# Building a minibinder against the arginine face of an IscR family regulator

Arginine is what gives this site its character: several sit side by side on the target's helices, next to a small patch of valine, alanine and tryptophan. The target is an IscR family transcriptional regulator from Actinomycetes, a family known for binding DNA. The binder is a 66-residue helical minibinder.

Nobody has measured binding here: the structures and the effects on binding all come out of a prediction model.

Target sequence: MSATSRLTNAVHALCWLELAARRGRPRLTSAEIAASLASHPVQVRRDLAPLRRAGLVEVAGKGPGGGWSLTRPADAITLQEVSAALGESGPFALHPHLPNQECPVGAGIAPVLDEVYAAVQSAIDRELGRRTVADVLEQTVAPAASS

Starting binder: GINMSEEDKAYLLYALAHNIDNVDEFASKSPRAKRVLKYLEAMGDEEFAEIDELANRVAKAMEEAQ

Predicted structure:
Amino acid sequence: MSATSRLTNAVHALCWLELAARRGRPRLTSAEIAASLASHPVQVRRDLAPLRRAGLVEVAGKGPGGGWSLTRPADAITLQEVSAALGESGPFALHPHLPNQECPVGAGIAPVLDEVYAAVQSAIDRELGRRTVADVLEQTVAPAASS
Amino acid sequence: GINMSEEDKAYLLYALAHNIDNVDEFASKSPRAKRVLKYLEAMGDEEFAEIDELANRVAKAMEEAQ
Repeated sequence: MSATSRLTNAVHALCWLELAARRGRPRLTSAEIAASLASHPVQVRRDLAPLRRAGLVEVAGKGPGGGWSLTRPADAITLQEVSAALGESGPFALHPHLPNQECPVGAGIAPVLDEVYAAVQSAIDRELGRRTVADVLEQTVAPAASS
Repeated sequence: GINMSEEDKAYLLYALAHNIDNVDEFASKSPRAKRVLKYLEAMGDEEFAEIDELANRVAKAMEEAQ
């Protein structure tokens, strides 16, 4: 699960872009976003690149006022869309090699587990689809964050 | 600006398409990786987006040619 923090970092960046826009800063540079994440600007660009390719963010301008911005309202971007843009797959994989086909378990288990793993992925996607970037932002900055 | 060798350019495009998930770990792998990170650090956000788009287009074209 080497990429589990990518979704967190992406959502954090999108929330900051939205909050900054509400405060009159329509764009943030990767350096400004990295400061919020306590991260490296190149890492931020790397994390945002798939979001740009998916049309969730854009980059414009050079010098003052240039940087990254959302392409859609934060209340129209679900966490599932962010996860899909990052190309994340489910947490489980089948065998790395074909198991022994002369064994009834070896011959038959893969499609059974595929079905189980597809159901898990559907549940993940459904839960992430219930929240938007705006929802996360509102809960994050709410007084005495509710839990 | 900064001139890159053809090998450094190729490594940059490959790294953008495949490998930079942790920039500190990436830079520790070799002198070439460290140079490539320096080039990436010198870019602005818009230039990075352009290079990233190129890297992914090249990678996709290479996959389709197989």

On the target, the arginines to watch are R45, R46, R52 and R53. V42 and Q43 lie beside them, with S30, V59 and W68 nearby. The binder's last helix faces most of these, while its V23, L37 and L40 cover V42. Each step below is compared with the running best, which at first is the starting binder.

## Step 1: L37→M, D45→E, F48→V, D52→I

In the starting binder, L37 rests on target V42, and F48 lies against R45 and R46. D45 hydrogen-bonds to S30, touches W68 and forms a salt bridge with R45. D52 forms a salt bridge with R53.

On the matter of L37→M, D45→E, F48→V and D52→I, binding is predicted to suffer badly, so none is kept. The model finds no pose it trusts, which leaves no new contacts to read. One plausible factor is that isoleucine has no charge to offer R53, but the four mutations can't be separated.

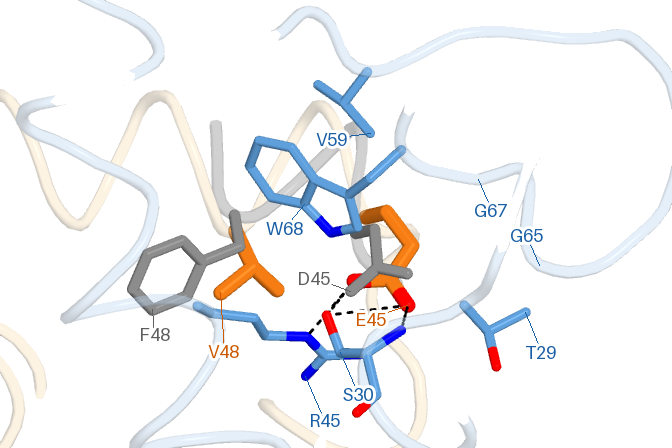
Close-up of D45→E and F48→V, old side chains gray and new ones orange, with target residues including S30, R45 and W68 in blue. These views use one predicted model apiece and draw its polar contacts as dashes; the text follows the consensus of the predictions, so the two can differ.

## Step 2: N22→D

N22 sits in the loop before the binder's second helix and only grazes target Q43.

Outcome of N22→D: predicted to leave the complex with the target unchanged. The running best stays as it was. D22 grazes Q43 just as lightly, so the added charge probably has little to act on.

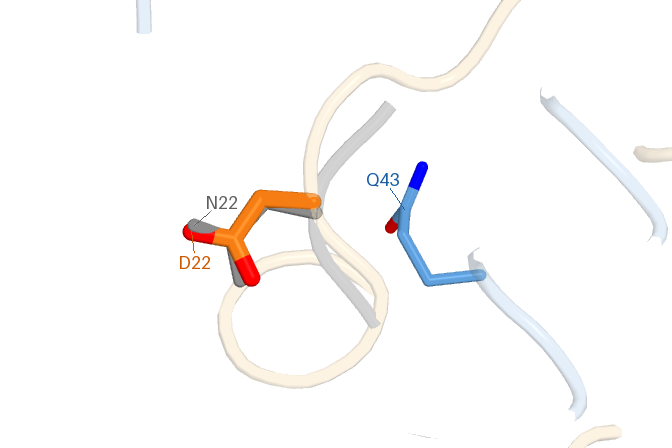
Close-up of N22→D beside target Q43.

## Step 3: V23→P, E41→N, E46→Q, N56→D

V23 touches target H40, V42 and Q43, and its backbone hydrogen-bonds to Q43. E41 hydrogen-bonds to H40 and leans on V42. E46 skims the strand and loop around V59 to K62, and N56 rests on R53.

The binder bearing V23→P, E41→N, E46→Q and N56→D is predicted to stick to the target worse than the running best, and all four are dropped. P23 holds no lasting contact, N41 keeps only V42, and L37 loses V42. Q46 and D56 stay near their old neighbors. Proline lacks the backbone NH of other residues, which may contribute, though the bundle hides each share.

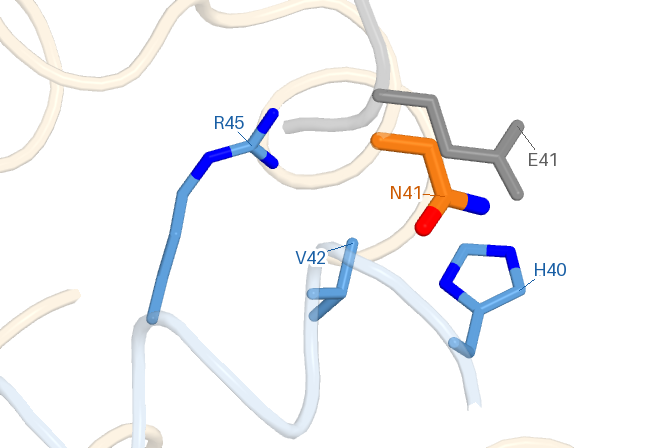
Close-up of E41→N with target H40, V42 and R45.

## Step 4: N56→I

N56, near the end of the interface helix, is tested alone against target R53.

N56→I on the binder: predicted binding flat vs. the running best, so N56 stays. I56 still lies against R53. The likely reading is that contact is preserved while polarity is lost, with no net gain.

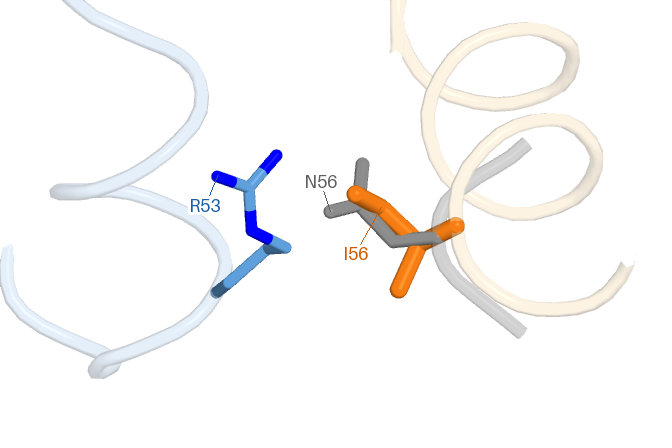
Close-up of N56→I against target R53.

## Step 5: D21→E, V23→I, E46→D, D52→S

D21 grazes target Q43 and R46, and V23 and E46 are as described above. D52 holds its salt bridge with R53.

On the matter of D21→E, V23→I, E46→D and D52→S, binding is predicted to suffer, and the running best is unchanged. D46 gains contacts with V59, G61 and K62 and hydrogen bonds to the backbone of K62 and G63. Against that, I23 loses the backbone bond to Q43, D45 loses its bond to W68, and S52 merely brushes R53. Serine carries no charge, so the lost salt bridge is a reasonable suspect.

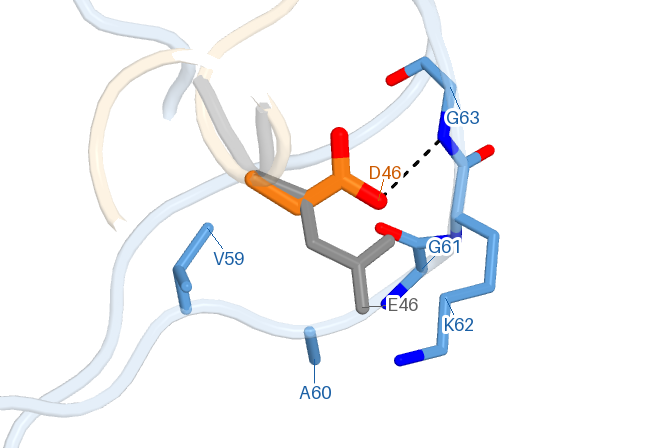
Close-up of E46→D near target V59, K62 and G63.

## Step 6: N22→I, D45→H

N22 grazes target Q43. D45 hydrogen-bonds to S30 and W68 and pairs with R45.

Outcome of N22→I with D45→H: predicted to strongly destabilize the complex with the target. Neither is kept. I22 now rests on R46, and H45 keeps hydrogen bonds to S30 while touching T29, V59 and W68. The salt bridge with R45 is gone, probably because histidine lacks aspartate's negative charge. N22→I may share the blame.

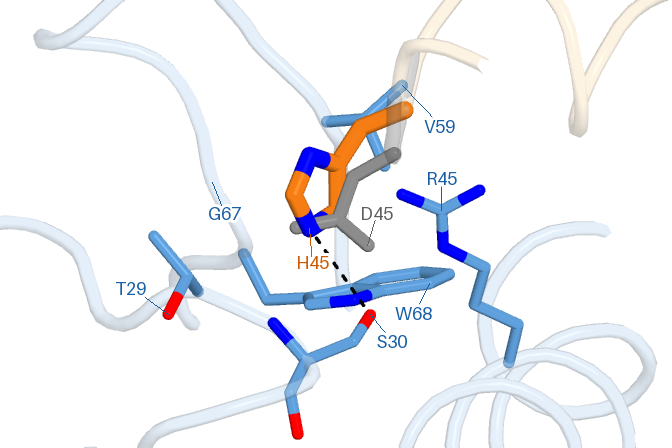
Close-up of D45→H with target S30, R45 and W68.

## Step 7: G44→A, D45→E, F48→M, A49→F

G44 sits lightly beside target R45. D45 and F48 hold the contacts given in step 1, and A49 lies against R52.

The binder bearing G44→A, D45→E, F48→M and A49→F is predicted to stick to the target far worse than the running best, which stands. Again no trustworthy pose appears, so the contacts can't explain the loss. The much larger phenylalanine at 49 may crowd the helix, but that is a guess among four mutations.

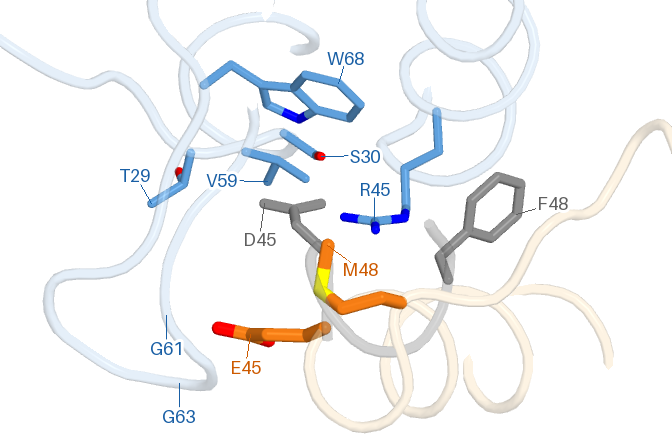
Close-up of D45→E and F48→M with target S30, R45 and W68.

## Step 8: D21→Y, V23→M, M43→Y, E53→Q

D21 grazes target Q43 and R46, and V23 covers H40, V42 and Q43. M43 gives R45 a backbone hydrogen bond, and E53 forms a salt bridge with R52.

D21→Y, V23→M, M43→Y and E53→Q on the binder: predicted binding down vs. the running best, so all four go. Y21 reaches R6, N9 and D47, M23 trades H40 for R46, and Y43 keeps its backbone bond. L40 loses its own backbone bond to R45, and Q53 scarcely meets R52. A neutral glutamine can't replace that salt bridge, which may outweigh the new contacts.

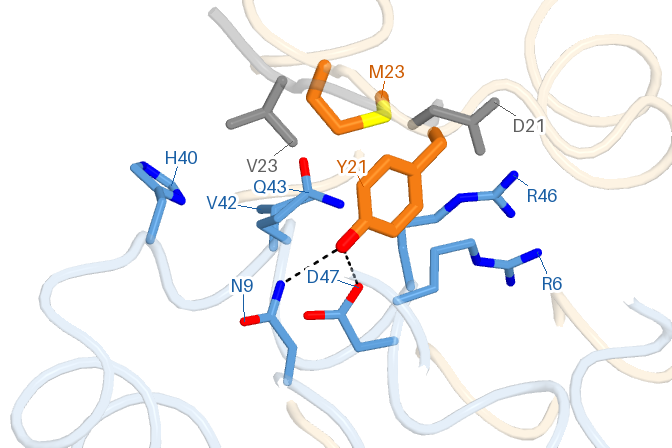
Close-up of V23→M and D21→Y with target R6, N9, V42 and Q43.

## Step 9: D52→Y

D52 pairs with target R53, and here it changes alone.

On the matter of D52→Y, binding is predicted to be unaffected, and D52 stays. Y52 rests on A49 and P50, E46 settles on V59, and E53 shifts its salt bridge from R52 to R53. V23 loses its backbone bond to Q43. Tyrosine's broad surface possibly makes up for the missing charge.

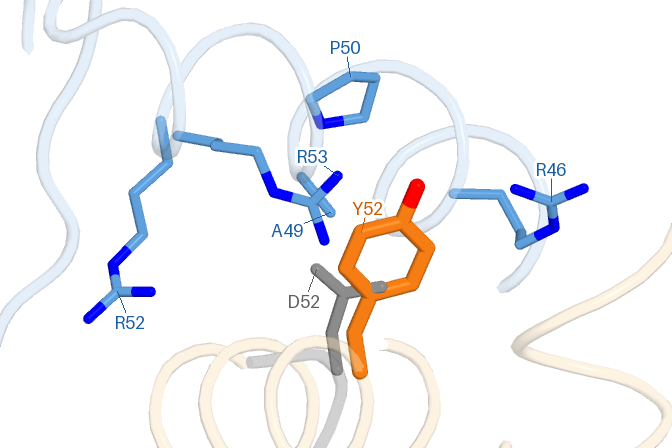
Close-up of D52→Y with target A49, P50 and R53.

## Step 10: N56→Q

N56 rests on target R53, as in step 4.

Outcome of N56→Q: predicted to stabilize the complex with the target. Q56 becomes part of the running best. It still lies against R53, and neighboring E53 now also rests on R52. Glutamine is longer than asparagine and stays polar, which may suit an arginine better than isoleucine does.

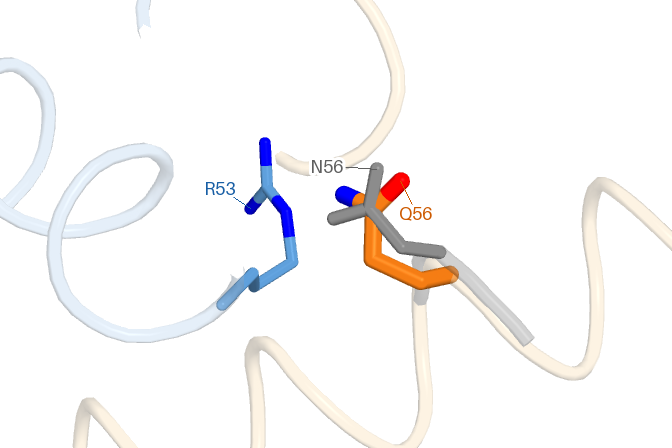
Close-up of N56→Q against target R53.

## Step 11: E46→S, A49→R, D52→E, E53→R

E46 skims target V59 to K62, and A49 lies against R52. D52 forms a salt bridge with R53, and E53 forms one with R52.

The binder bearing E46→S, A49→R, D52→E and E53→R is predicted to stick to the target far worse than the running best, so none carries forward. No dependable pose results. Two new arginines facing an arginine-rich surface should repel it, a likely contributor.

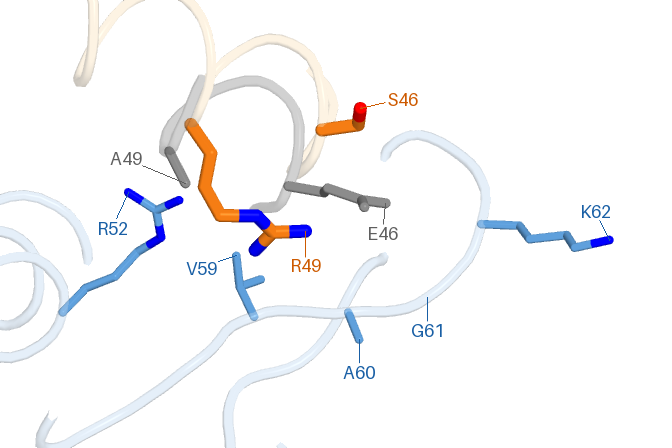
Close-up of E46→S and A49→R, laid onto the earlier design's pose, with target R52, V59 and K62.

## Step 12: H18→V, N22→D

H18, at the end of the first helix, gives target R46 a backbone hydrogen bond. N22 grazes Q43.

H18→V and N22→D on the binder: predicted binding down vs. the running best, and both are left out. V18 keeps no lasting contact, while D22 behaves like N22. Since N22→D alone is predicted neutral in step 2, H18→V is the likelier cause.

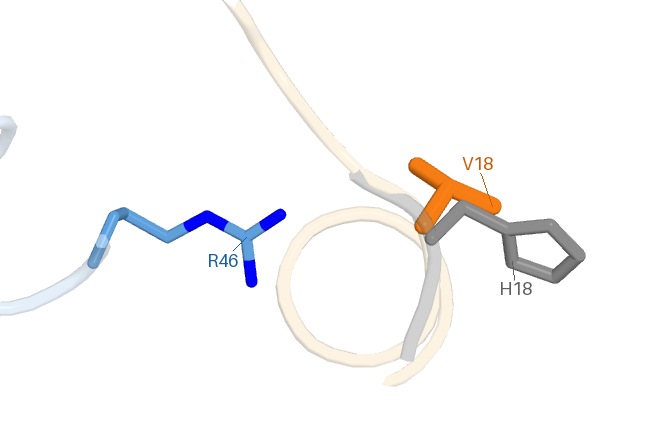
Close-up of H18→V beside target R46.

## Step 13: I20→L, N22→D, I51→Y, E63→K

I20 rests on target R46, and N22 grazes Q43. I51 and E63 have no lasting contact with the target.

On the matter of I20→L, N22→D, I51→Y and E63→K, binding is predicted to improve, and all four join the running best. L20 still rests on R46 and adds a backbone hydrogen bond to it, while A15 loses one. D22, Y51 and K63 gain nothing at the interface. The contacts don't show which mutation matters.

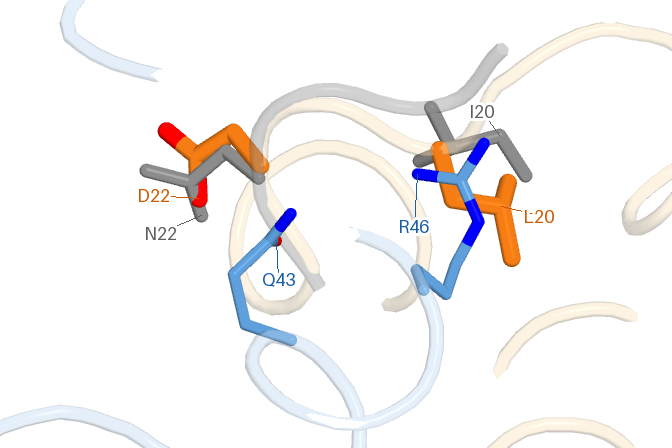
Close-up of I20→L and N22→D with target Q43 and R46.

## Step 14: Q56→K

Q56, in place since step 10, lies against target R53.

Outcome of Q56→K: predicted to destabilize the complex with the target, so Q56 remains. K56 still touches R53, but now two positive charges sit close together, and their repulsion is the probable reason. Nearby, L20 loses its backbone bond to R46 and L16 gains one.

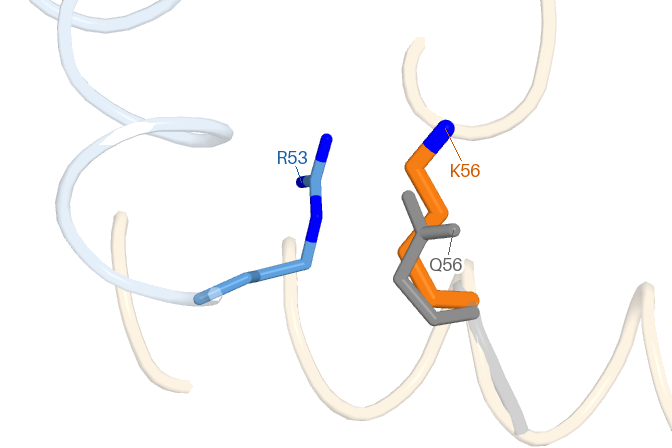
Close-up of Q56→K against target R53.

## Step 15: N19→E, D52→Y

N19 grazes target R6 and R46. D52 again holds its salt bridge with R53.

The binder bearing N19→E and D52→Y is predicted to stick to the target better than the running best, and both are kept. Y52 now lies across R46, A49 and R53. D21 gains a salt bridge with R46, E46 settles on V59, and E53 rests on R53, while D45 gives up its bond to W68. E19 itself makes no lasting contact, though its negative charge may suit this positive surface. The shares can't be split.

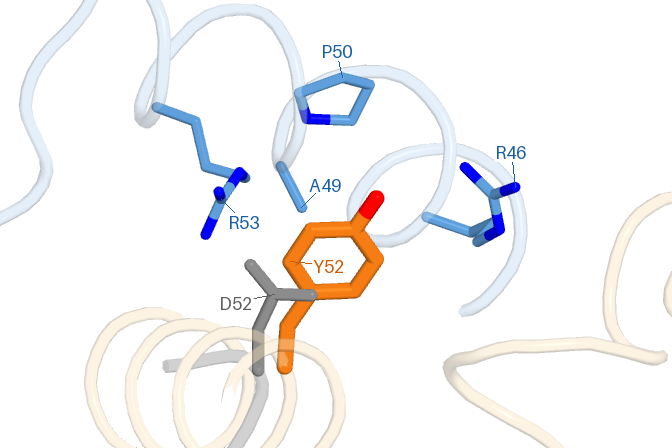
Close-up of D52→Y with target R46, A49, P50 and R53.

## Step 16: L37→K, F48→W

L37 rests on target V42, and F48 on R45 and R46.

L37→K and F48→W on the binder: predicted binding far down vs. the running best, which keeps L37 and F48. K37 holds nothing. W48 touches R45, A49 and W68 but leaves R46, while L20 lets go of R46 and V23 of Q43. A charged lysine is a poor partner for a valine, which may explain part of this.

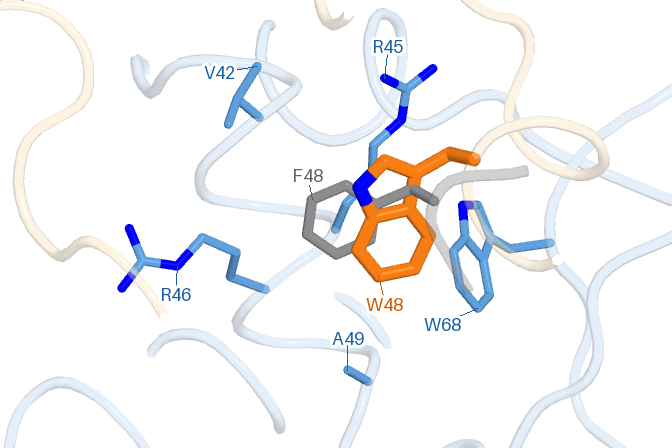
Close-up of F48→W with target R45, R46, A49 and W68.

## Step 17: D45→N, E53→Q

D45 hydrogen-bonds to target S30, touches W68 and pairs with R45. E53 forms salt bridges with R52 and R53.

On the matter of D45→N and E53→Q, binding is predicted to suffer badly, and neither is adopted. No reliable pose emerges. Both mutations remove a negative charge facing arginines, the likely common thread.

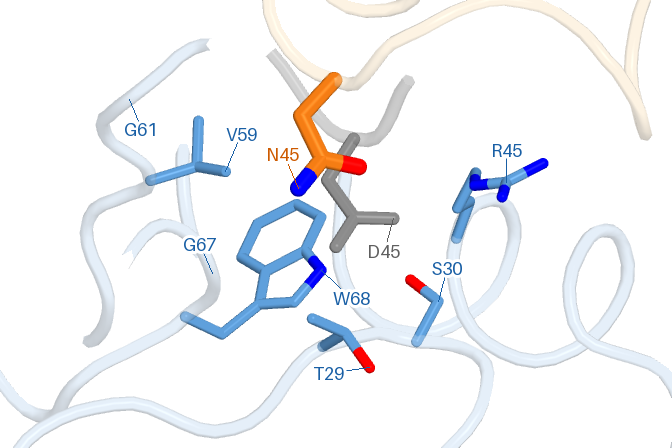
Close-up of D45→N, laid onto the earlier design's pose, with target S30, R45 and W68.

## The overall best

The best design is the one from step 15. It carries N19→E, I20→L, N22→D, I51→Y, D52→Y, N56→Q and E63→K, and its predicted binding is far better than the starting binder's.

Final binder: GINMSEEDKAYLLYALAHELDDVDEFASKSPRAKRVLKYLEAMGDEEFAEYYELAQRVAKAMKEAQ

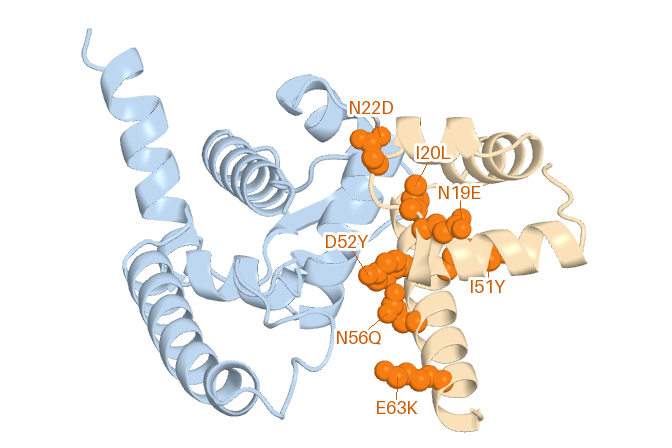
The whole final complex, target pale blue and binder pale orange, with the side chains that differ from the start as orange spheres.

## What this target wants from a binder

The predictions favor negative charge facing the arginines. Keep aspartate at 45, beside target S30 and R45: every bundle with glutamate, histidine or asparagine there is predicted far worse, though none tests 45 alone. Keep glutamate at 53 for R52 and R53, with the same caveat.

Around V42, they favor nonpolar L37, L40 and V23. Proline, isoleucine and methionine at 23 all appear in losing bundles. F48 against R45 and R46 and small A49 beside R52 also look worth keeping, since their replacements appear only in losing company.

Position 52 is more flexible: tyrosine alone is predicted neutral, and it features in the best design alongside N19→E. Position 56 gives the cleanest lesson, because single mutations test it: long, neutral, polar glutamine is favored over asparagine, isoleucine is no help, and lysine hurts. The thing to avoid, then, is added positive charge next to the target's arginines.